# Notebook: a nanobody against the Cys28-Pro29 loop of YtxJ

The target is the bacillithiol system redox-active protein YtxJ from Gemmatimonadota; the sequence used here may be a single domain of it.

Target sequence: MLRISSEADVDSALSQPLAILYKHSPICPTSGMAYEEMRSLHHLHGDVPVYVVDVVQARPLSRYIAERAGVVHASPQAIILRAGIPAWHASHFDIRAEVIARRLTLLKAETKVQEDSA

The binder is a nanobody of 122 residues, numbered straight along its chain rather than by an antibody scheme.

Starting binder sequence: QVQLVESGGGLVQAGGSLRLSCAASGRGFSIEAMGWFRQAPGKERDIVAAILWSDGSTYYADSVKGRFTISRDNAKNTVYLQMNSLKPEDTAVYYCNALEKDEDTGEYLISWGQGTQVTVSS

The predicted pose of the binder on its target:
């Protein structure tokens, strides 16, 4: 998982065909569970980059993500980005590796169908 | 916003046990989760354990798995941390926190206790 600290790093995540932005809050009691879910997800889908922002240390960057991704801020929060557009998001105990993995599988299948049809 | 009061800290020999308590009080709060954090001298405050209020699901940091147990008493709005097989590296100030959800706005709020010192001597 890739820790990010600049707007350029966020812009790089937005340029990926498929990526996850994960806003981590080290002071929230649900953050340990959320982080473990994100680690488990990354093992299942290691080909999808996971970008991690510490929202306590990087509050302006957290605001920038909300603005650029068009998703209301929450932390912890996971956002699936498909070509820079939010395809799915969740916060706190709704961040589940199984749910995210299923979503990624569907999105990958849609991309493959489009490529095969062209 | 809830008020949190920790108790149960103290001095204990390595291999010993302690039980921490954190009681939540106040008006108009709805607890979603509670957690224990610790801060050793010169280090960041790190999560130790957490429990969800809805279904009792638990989380533990790798360093304490198998030694520490978090539990709750729903009637008392209290969370406990049973700490067994204590090591000198467990020496820290232990903080309780709570995640609340405002029923009207849906906003999440975090409240912290004052902390309780745990010292494990060799």

The site poses a mixed chemical problem. One target loop, Pro26 to Pro29, is compact and largely nonpolar. It leads into a helix that offers Thr30, Gly32, Met33 and the acidic Glu36. A second loop brings His92, Phe93 and Asp94, with Ser91 on the strand just before it and Gln57 on another loop. A binder must cover greasy patches while coping with polar and charged groups close by.

The starting nanobody meets this surface with all three of its variable loops and some framework. In CDR1, Ala33 sits on the target's Pro29. In CDR2, Ala50 also meets Pro29, Leu52 covers Met33 and Phe93, and Tyr59 lies along Gly32, Met33 and Glu36. In CDR3, Asn97 touches Pro29 and hydrogen-bonds to the backbone of Ile27, Leu99 reaches Cys28, Pro29 and His92, Tyr108 meets His92, and Ile110 meets Ile27 and Cys28. From the framework, Phe37 covers Ile27 and Pro29, and Trp112 covers Ile27.

All structures and all effects on binding reported here are computed by structure prediction, not measured at the bench. Each trial is compared with the best design so far, which at first is the starting nanobody.

## Trial 1: Tyr108Leu

Owing to Tyr108Leu, in CDR3, the predicted complex stays about as strong as before. The best design so far is unchanged.

Tyr108 rests against the target's His92, and Leu108 does the same. Leucine gives up the aromatic ring and the hydroxyl but remains a sizeable nonpolar side chain. That is probably enough for this contact.

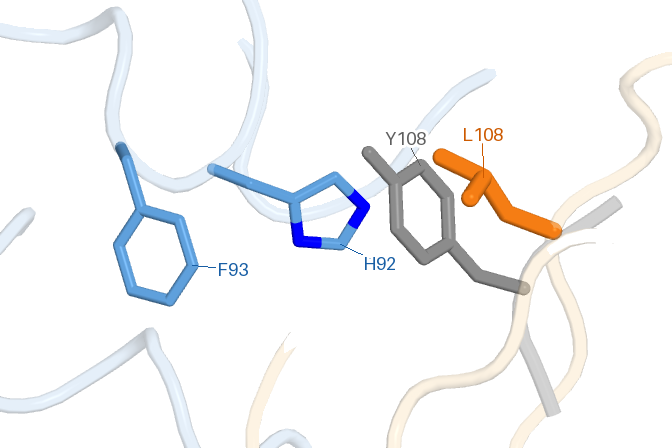
Tyr108Leu in close-up, with the old side chain in gray, the new one in orange, and the target's His92 and Phe93 in blue. Only one of the repeated predictions is pictured each time, with dashes for its possible hydrogen bonds; the text goes by what most predictions agree on, which may be fewer bonds.

## Trial 2: Gly35Asn/Tyr59Gly

Judged against the best design so far, the Gly35Asn/Tyr59Gly variant's predicted hold on the target is looser. Neither mutation is carried forward.

Gly35, at the end of CDR1, only grazes the target's Pro29, while Tyr59 in CDR2 lies across Gly32, Met33 and Glu36. In the variant, neither Asn35 nor Gly59 can be placed dependably at the interface. Removing the whole Tyr59 side chain is a likely contributor, but the two mutations come together, so the loss cannot be divided between them.

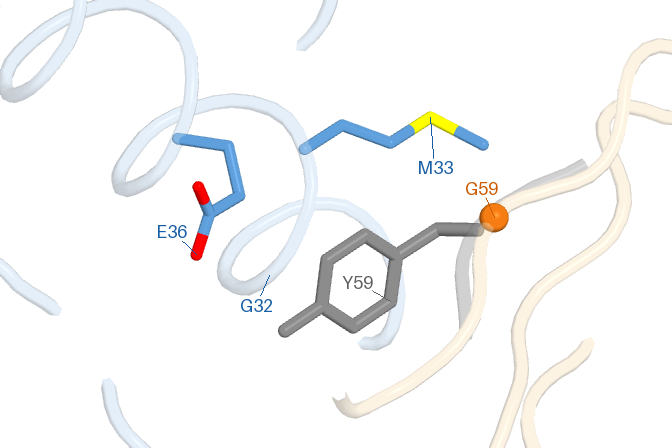
Tyr59Gly in close-up, with the variant laid onto the earlier design's pose and the target's Gly32, Met33 and Glu36 drawn.

## Trial 3: Tyr59Asn

Evaluated: Tyr59Asn alone. This binder is predicted to bind more weakly than the best design so far, which stays as it was.

Here position 59 changes by itself. Tyr59 covers the target's Gly32, Met33 and Glu36; Asn59 has no reliable modelled position against them. Asparagine is smaller, polar and has no ring, so it probably cannot replace the broad surface that tyrosine lays over this helix.

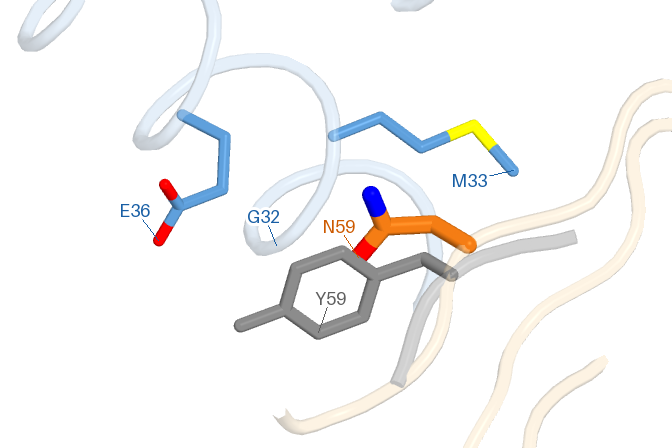
Tyr59Asn in close-up, with the target's Gly32, Met33 and Glu36 drawn.

## Trial 4: Thr58Arg

If I had to sum up the predicted effect of Thr58Arg in a word, it would be neutral. The best design so far remains the starting nanobody.

Thr58, in CDR2, makes only slight contact with the target's Met33. Arg58 makes no lasting contact with the target at all. The original touch was so small that losing it probably costs little, and the added positive charge finds no clear partner.

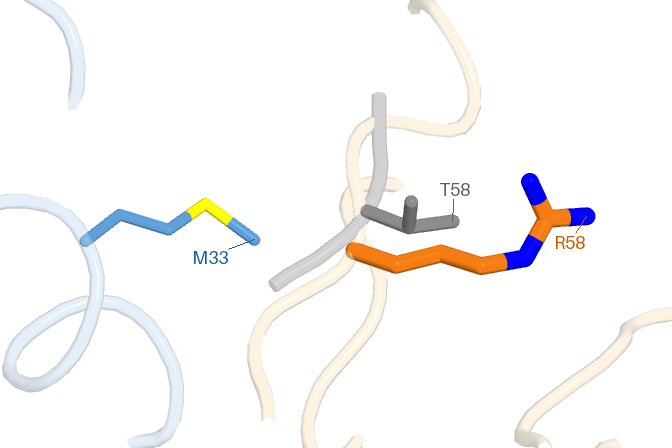
Thr58Arg in close-up, with the target's Met33 drawn.

## Trial 5: Leu52Arg

Owing to Leu52Arg, in CDR2, the complex is predicted to strengthen greatly. This variant becomes the best design so far, and Arg52 is carried forward.

The contacts barely hint at so large a change. Leu52 sits against the target's Met33 and Phe93, and Arg52 keeps both. Elsewhere, Ile110 loses its contact with Ile27. What arginine adds is length and a positive charge on a target surface that includes acidic residues. That may be the source of the gain, though no contact with an acid is recorded.

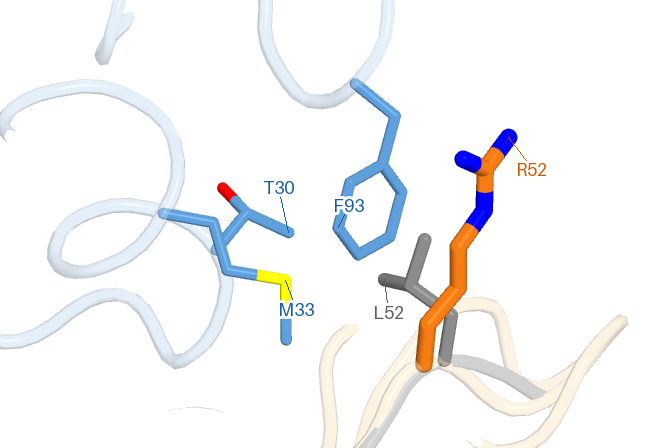
Leu52Arg in close-up, with the target's Thr30, Met33 and Phe93 drawn.

## Trial 6: Arg52Phe

Judged against the best design so far, the Arg52Phe variant's hold on the target is predicted to be looser. Arg52 stays.

Phe52 keeps the contacts with the target's Met33 and Phe93 and gains one with Thr30, while the binder's Ala33 loses its contact with Phe93. More contact at position 52 therefore does not mean a better result. Phenylalanine is nonpolar and uncharged, and the missing positive charge is a plausible reason for the loss.

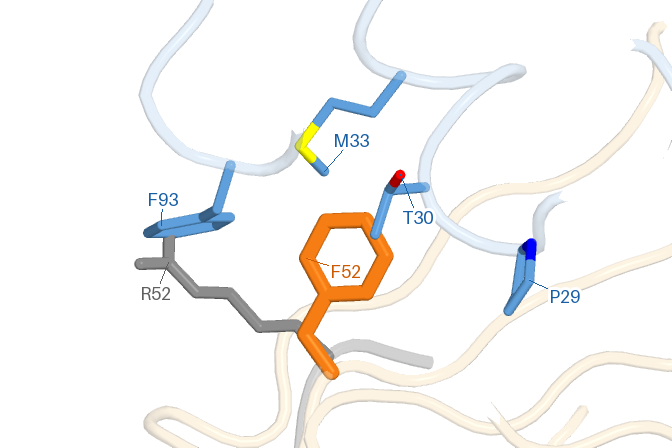
Arg52Phe in close-up, with the target's Pro29, Thr30, Met33 and Phe93 drawn.

## Trial 7: Arg52Ser/Glu100Tyr

Evaluated: Arg52Ser/Glu100Tyr. This binder is predicted to bind far more weakly than the best design so far, so neither mutation is kept.

Ser52 still touches the target's Phe93 but no longer reaches Met33. In CDR3, neither Glu100 nor its replacement Tyr100 makes lasting contact with the target. Ile110 regains Ile27, which does not rescue the design. The short, uncharged serine probably contributes to the loss, but the share due to Tyr100 is unknown.

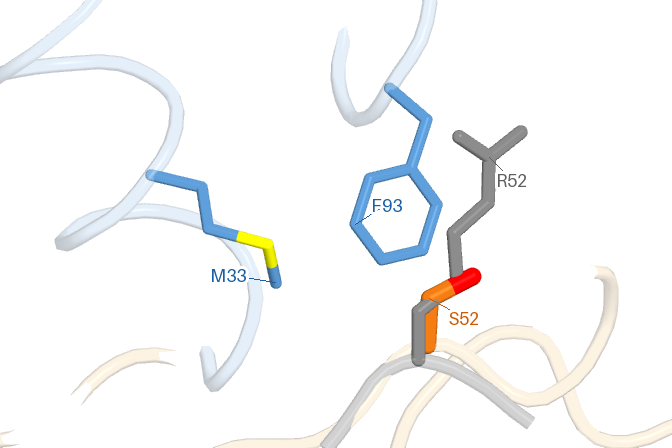
Arg52Ser in close-up, with the target's Met33 and Phe93 drawn.

## Trial 8: Glu32Asn/Arg52Ser

If I had to sum up the predicted effect of Glu32Asn/Arg52Ser in a word, it would be worse. The best design so far still carries Glu32 and Arg52.

Glu32, in CDR1, only brushes the target's Phe93, whereas Asn32 settles against it. Ser52 again keeps Phe93 and gives up Met33, and the framework residue Trp112 loses Ile27. The better contact at position 32 does not make up for the rest. Loss of the long, charged arginine is a likely factor, though this pair does not isolate it.

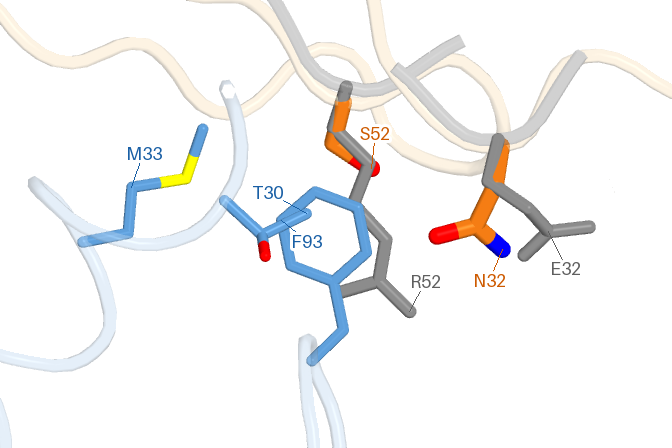
Arg52Ser and Glu32Asn in close-up, with the target's Thr30, Met33 and Phe93 drawn.

## Trial 9: Arg52His

Owing to Arg52His, the complex is predicted to weaken. Arg52 is retained.

With position 52 changed alone, His52 holds on to the target's Phe93 but loses Met33. Histidine is shorter than arginine and usually carries little positive charge at neutral pH. Either difference could explain the loss.

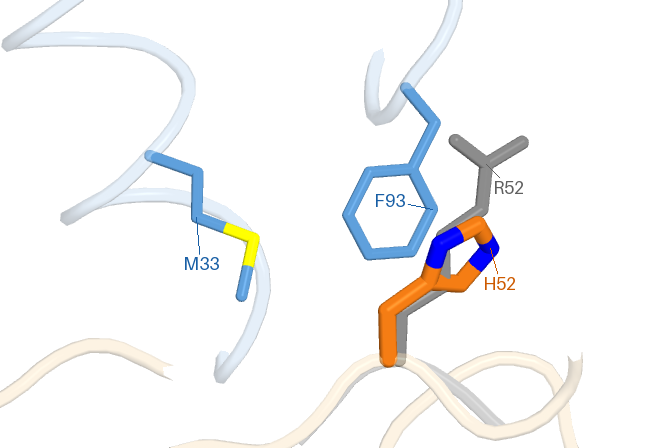
Arg52His in close-up, with the target's Met33 and Phe93 drawn.

## Trial 10: Arg52Tyr

Judged against the best design so far, the Arg52Tyr variant's predicted hold on the target is looser. The best design so far does not change.

On contacts alone, Tyr52 looks attractive. It keeps the target's Met33 and Phe93, adds Thr30, and hydrogen-bonds to the backbone of Thr30. Ala33 loses its contact with Phe93, as it does with Phe52. The new hydrogen bond evidently does not compensate, and the absence of arginine's charge again offers a reasonable explanation.

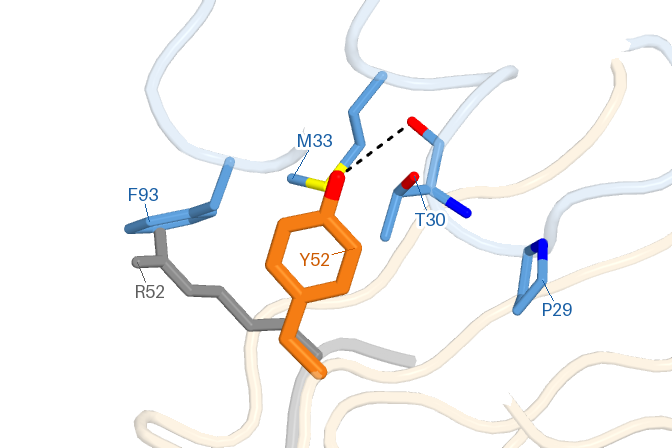
Arg52Tyr in close-up, with the target's Pro29, Thr30, Met33 and Phe93 drawn.

## Trial 11: Ser57Trp

Evaluated: Ser57Trp, in CDR2. This binder is predicted to bind far more weakly than the best design so far, and Ser57 remains.

Ser57 makes only marginal contact with the target's Met33, while Trp57 lies firmly against it. The local contact grows, yet the prediction falls sharply. Tryptophan's size is the likely problem: a side chain this large may not fit here without disturbing its surroundings.

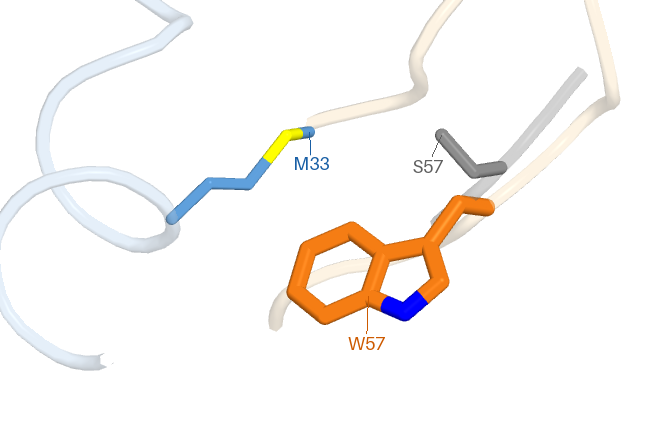
Ser57Trp in close-up, with the target's Met33 drawn.

## Trial 12: Ala33Phe

If I had to sum up the predicted effect of Ala33Phe in a word, it would be worse, and by a large margin. Ala33 stays.

In the best design so far, Ala33 in CDR1 nestles against the target's Pro29 and Phe93. Phe33 has no dependable position at the interface. Both side chains are nonpolar, so size is the clearest difference, and there is probably too little room for a large ring.

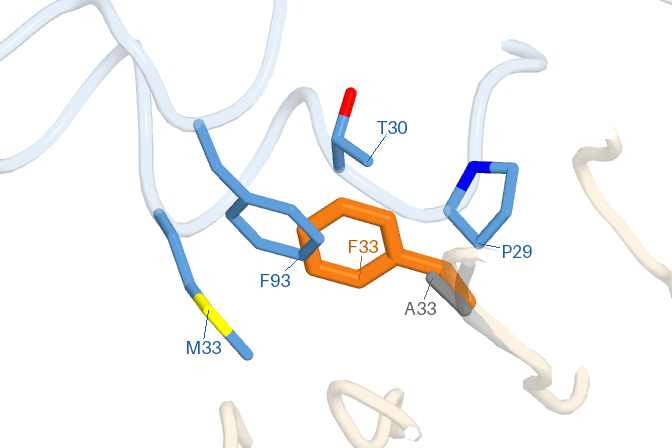
Ala33Phe in close-up, with the variant laid onto the earlier design's pose and the target's Pro29, Thr30, Met33 and Phe93 drawn.

## Trial 13: Ser57Ala

Owing to Ser57Ala, the complex is predicted to strengthen. This variant becomes the best design so far, now carrying Arg52 and Ala57.

The contact record does not account for the gain: Ala57 skims the target's Met33 just as Ser57 does. Alanine removes a polar hydroxyl while staying small, which may suit a position beside a nonpolar methionine.

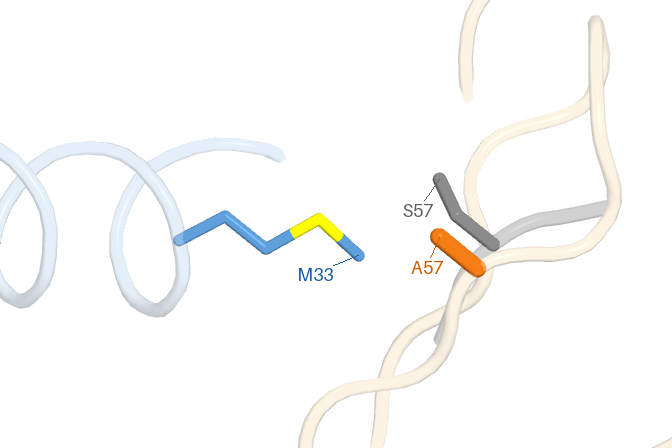
Ser57Ala in close-up, with the target's Met33 drawn.

## Trial 14: Glu32Tyr/Tyr59Phe

Judged against the best design so far, the Glu32Tyr/Tyr59Phe variant's hold on the target is predicted to be firmer. Both mutations are carried forward.

Glu32 only grazes the target's Phe93, whereas Tyr32 rests on both Thr30 and Phe93. Phe59 keeps all of Tyr59's partners: Gly32, Met33 and Glu36. The new aromatic contact at position 32 may help, but the mutations are not separated, so neither can claim the gain.

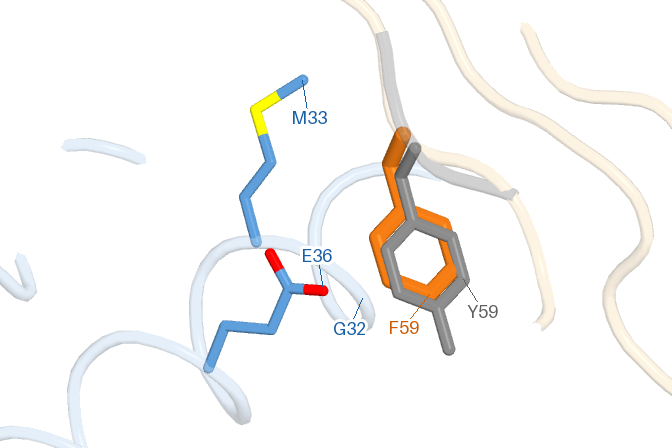
Tyr59Phe in close-up, with the target's Gly32, Met33 and Glu36 drawn.

## Trial 15: Ile110Ser

Evaluated: Ile110Ser, in CDR3. This binder is predicted to bind more strongly than the best design so far and takes its place, with Ser110 carried forward.

Ile110 touches the target's Cys28, but Ser110 makes no lasting contact. Phe37 gains Cys28, while Leu99 loses it and Asn97 loses its hydrogen bond to the backbone of Ile27. On balance, these contacts do not explain the improvement. They show only that a large nonpolar side chain is not required at position 110.

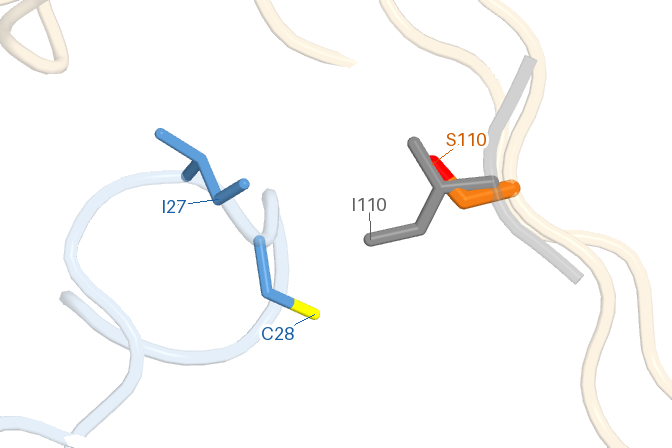
Ile110Ser in close-up, with the target's Ile27 and Cys28 drawn.

## Trial 16: Tyr108Asn

If I had to sum up the predicted effect of Tyr108Asn in a word, it would be worse, again by a large margin. Tyr108 is kept.

Tyr108 lies against the target's His92; Asn108 cannot be placed there with any certainty. Leu108 ranked level with tyrosine in the starting nanobody, so a ring does not seem essential. Asparagine is smaller than tyrosine and more polar than leucine, which probably makes it a poor cover for His92.

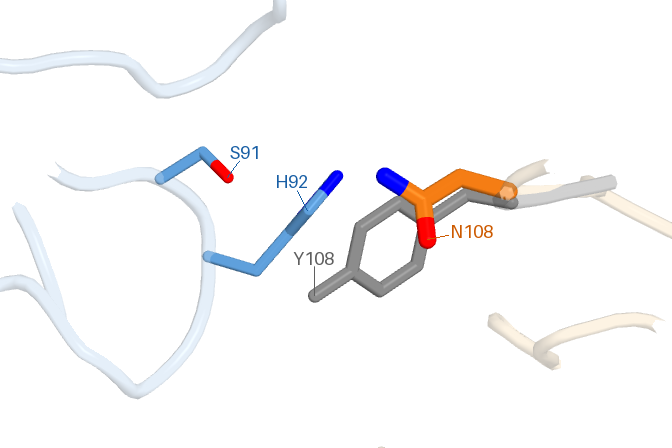
Tyr108Asn in close-up, with the target's Ser91 and His92 drawn.

## Trial 17: Leu99Asn

Owing to Leu99Asn, in CDR3, the complex is predicted to weaken greatly. Leu99 remains in the best design so far.

Leu99 bridges the target's two loops by touching Pro29 and His92. Asn99 has no trustworthy modelled position against either. The two side chains are similar in size, so the change from nonpolar to polar is the likeliest cause.

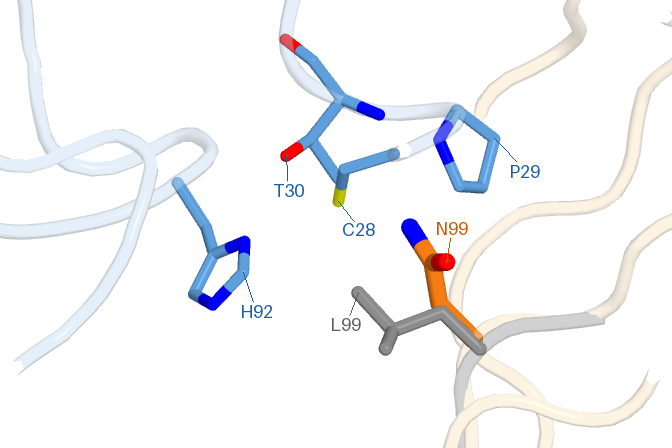
Leu99Asn in close-up, with the variant laid onto the earlier design's pose and the target's Cys28, Pro29, Thr30 and His92 drawn.

## Trial 18: Met34Ser

Judged against the best design so far, the Met34Ser variant's predicted hold on the target is neither firmer nor looser. Met34 stays.

Met34, in CDR1, has only a faint contact with the target's Pro29, and Ser34 has much the same. Tyr32 loses His92, yet the overall prediction holds level. Position 34 contributes little direct contact, which probably explains its tolerance.

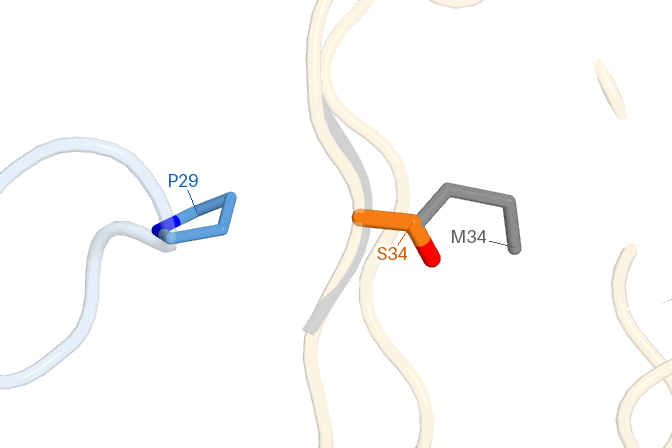
Met34Ser in close-up, with the target's Pro29 drawn.

## The best design overall

The overall best is the variant from trial 15. It carries Glu32Tyr/Leu52Arg/Ser57Ala/Tyr59Phe/Ile110Ser and is predicted to bind far more strongly than the starting nanobody.

Final binder sequence: QVQLVESGGGLVQAGGSLRLSCAASGRGFSIYAMGWFRQAPGKERDIVAAIRWSDGATFYADSVKGRFTISRDNAKNTVYLQMNSLKPEDTAVYYCNALEKDEDTGEYLSSWGQGTQVTVSS

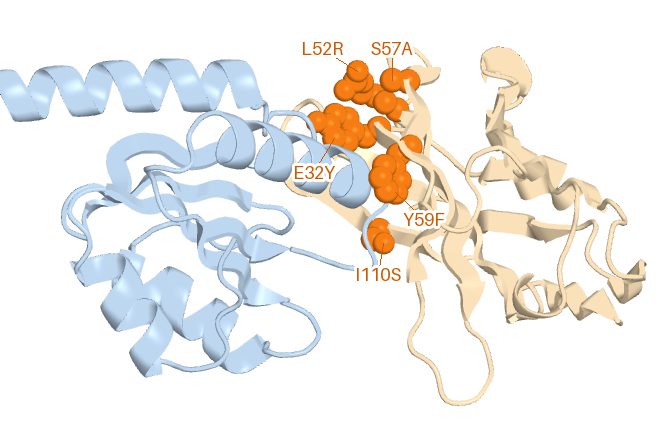
The whole final complex, with the target in pale blue, the binder in pale orange, and the side chains that differ from the start as orange spheres.

## What this target wants from a binder

The predictions favor a mostly nonpolar interface with one well-placed positive charge. At position 52, facing the target's Met33 and Phe93, arginine ranks above leucine, phenylalanine, histidine and tyrosine. Serine also falls short there, though only in combination with other mutations. Extra contacts at this position are no substitute for arginine.

Position 59 needs a broad aromatic side chain over Gly32, Met33 and Glu36. Asparagine is predicted to be worse, and glycine fares poorly in a pair. Phenylalanine works alongside Tyr32, but whether it improves on tyrosine by itself is untested. Tyr32 is similarly promising against Thr30 and Phe93, without separate proof of its value.

Around Pro29 and His92, the predictions favor leucine at position 99 and tyrosine at 108, where leucine was an even exchange in the starting design. Asparagine is best avoided at both. Positions 33 and 57 call for small side chains: alanine suits each, while Phe33 and Trp57 are predicted to be very costly. Phe37, Ala50, Asn97 and Trp112 also line the final interface, and Glu44 hydrogen-bonds to the target's Gln57, but none of these five was varied.

Serine is favored over isoleucine at position 110, for reasons the contacts leave open. Positions 34 and 58 tolerate the single changes tried. The broader lesson is to judge a mutation by how its size, polarity and charge suit the site, because a longer list of contacts repeatedly fails to bring a better prediction.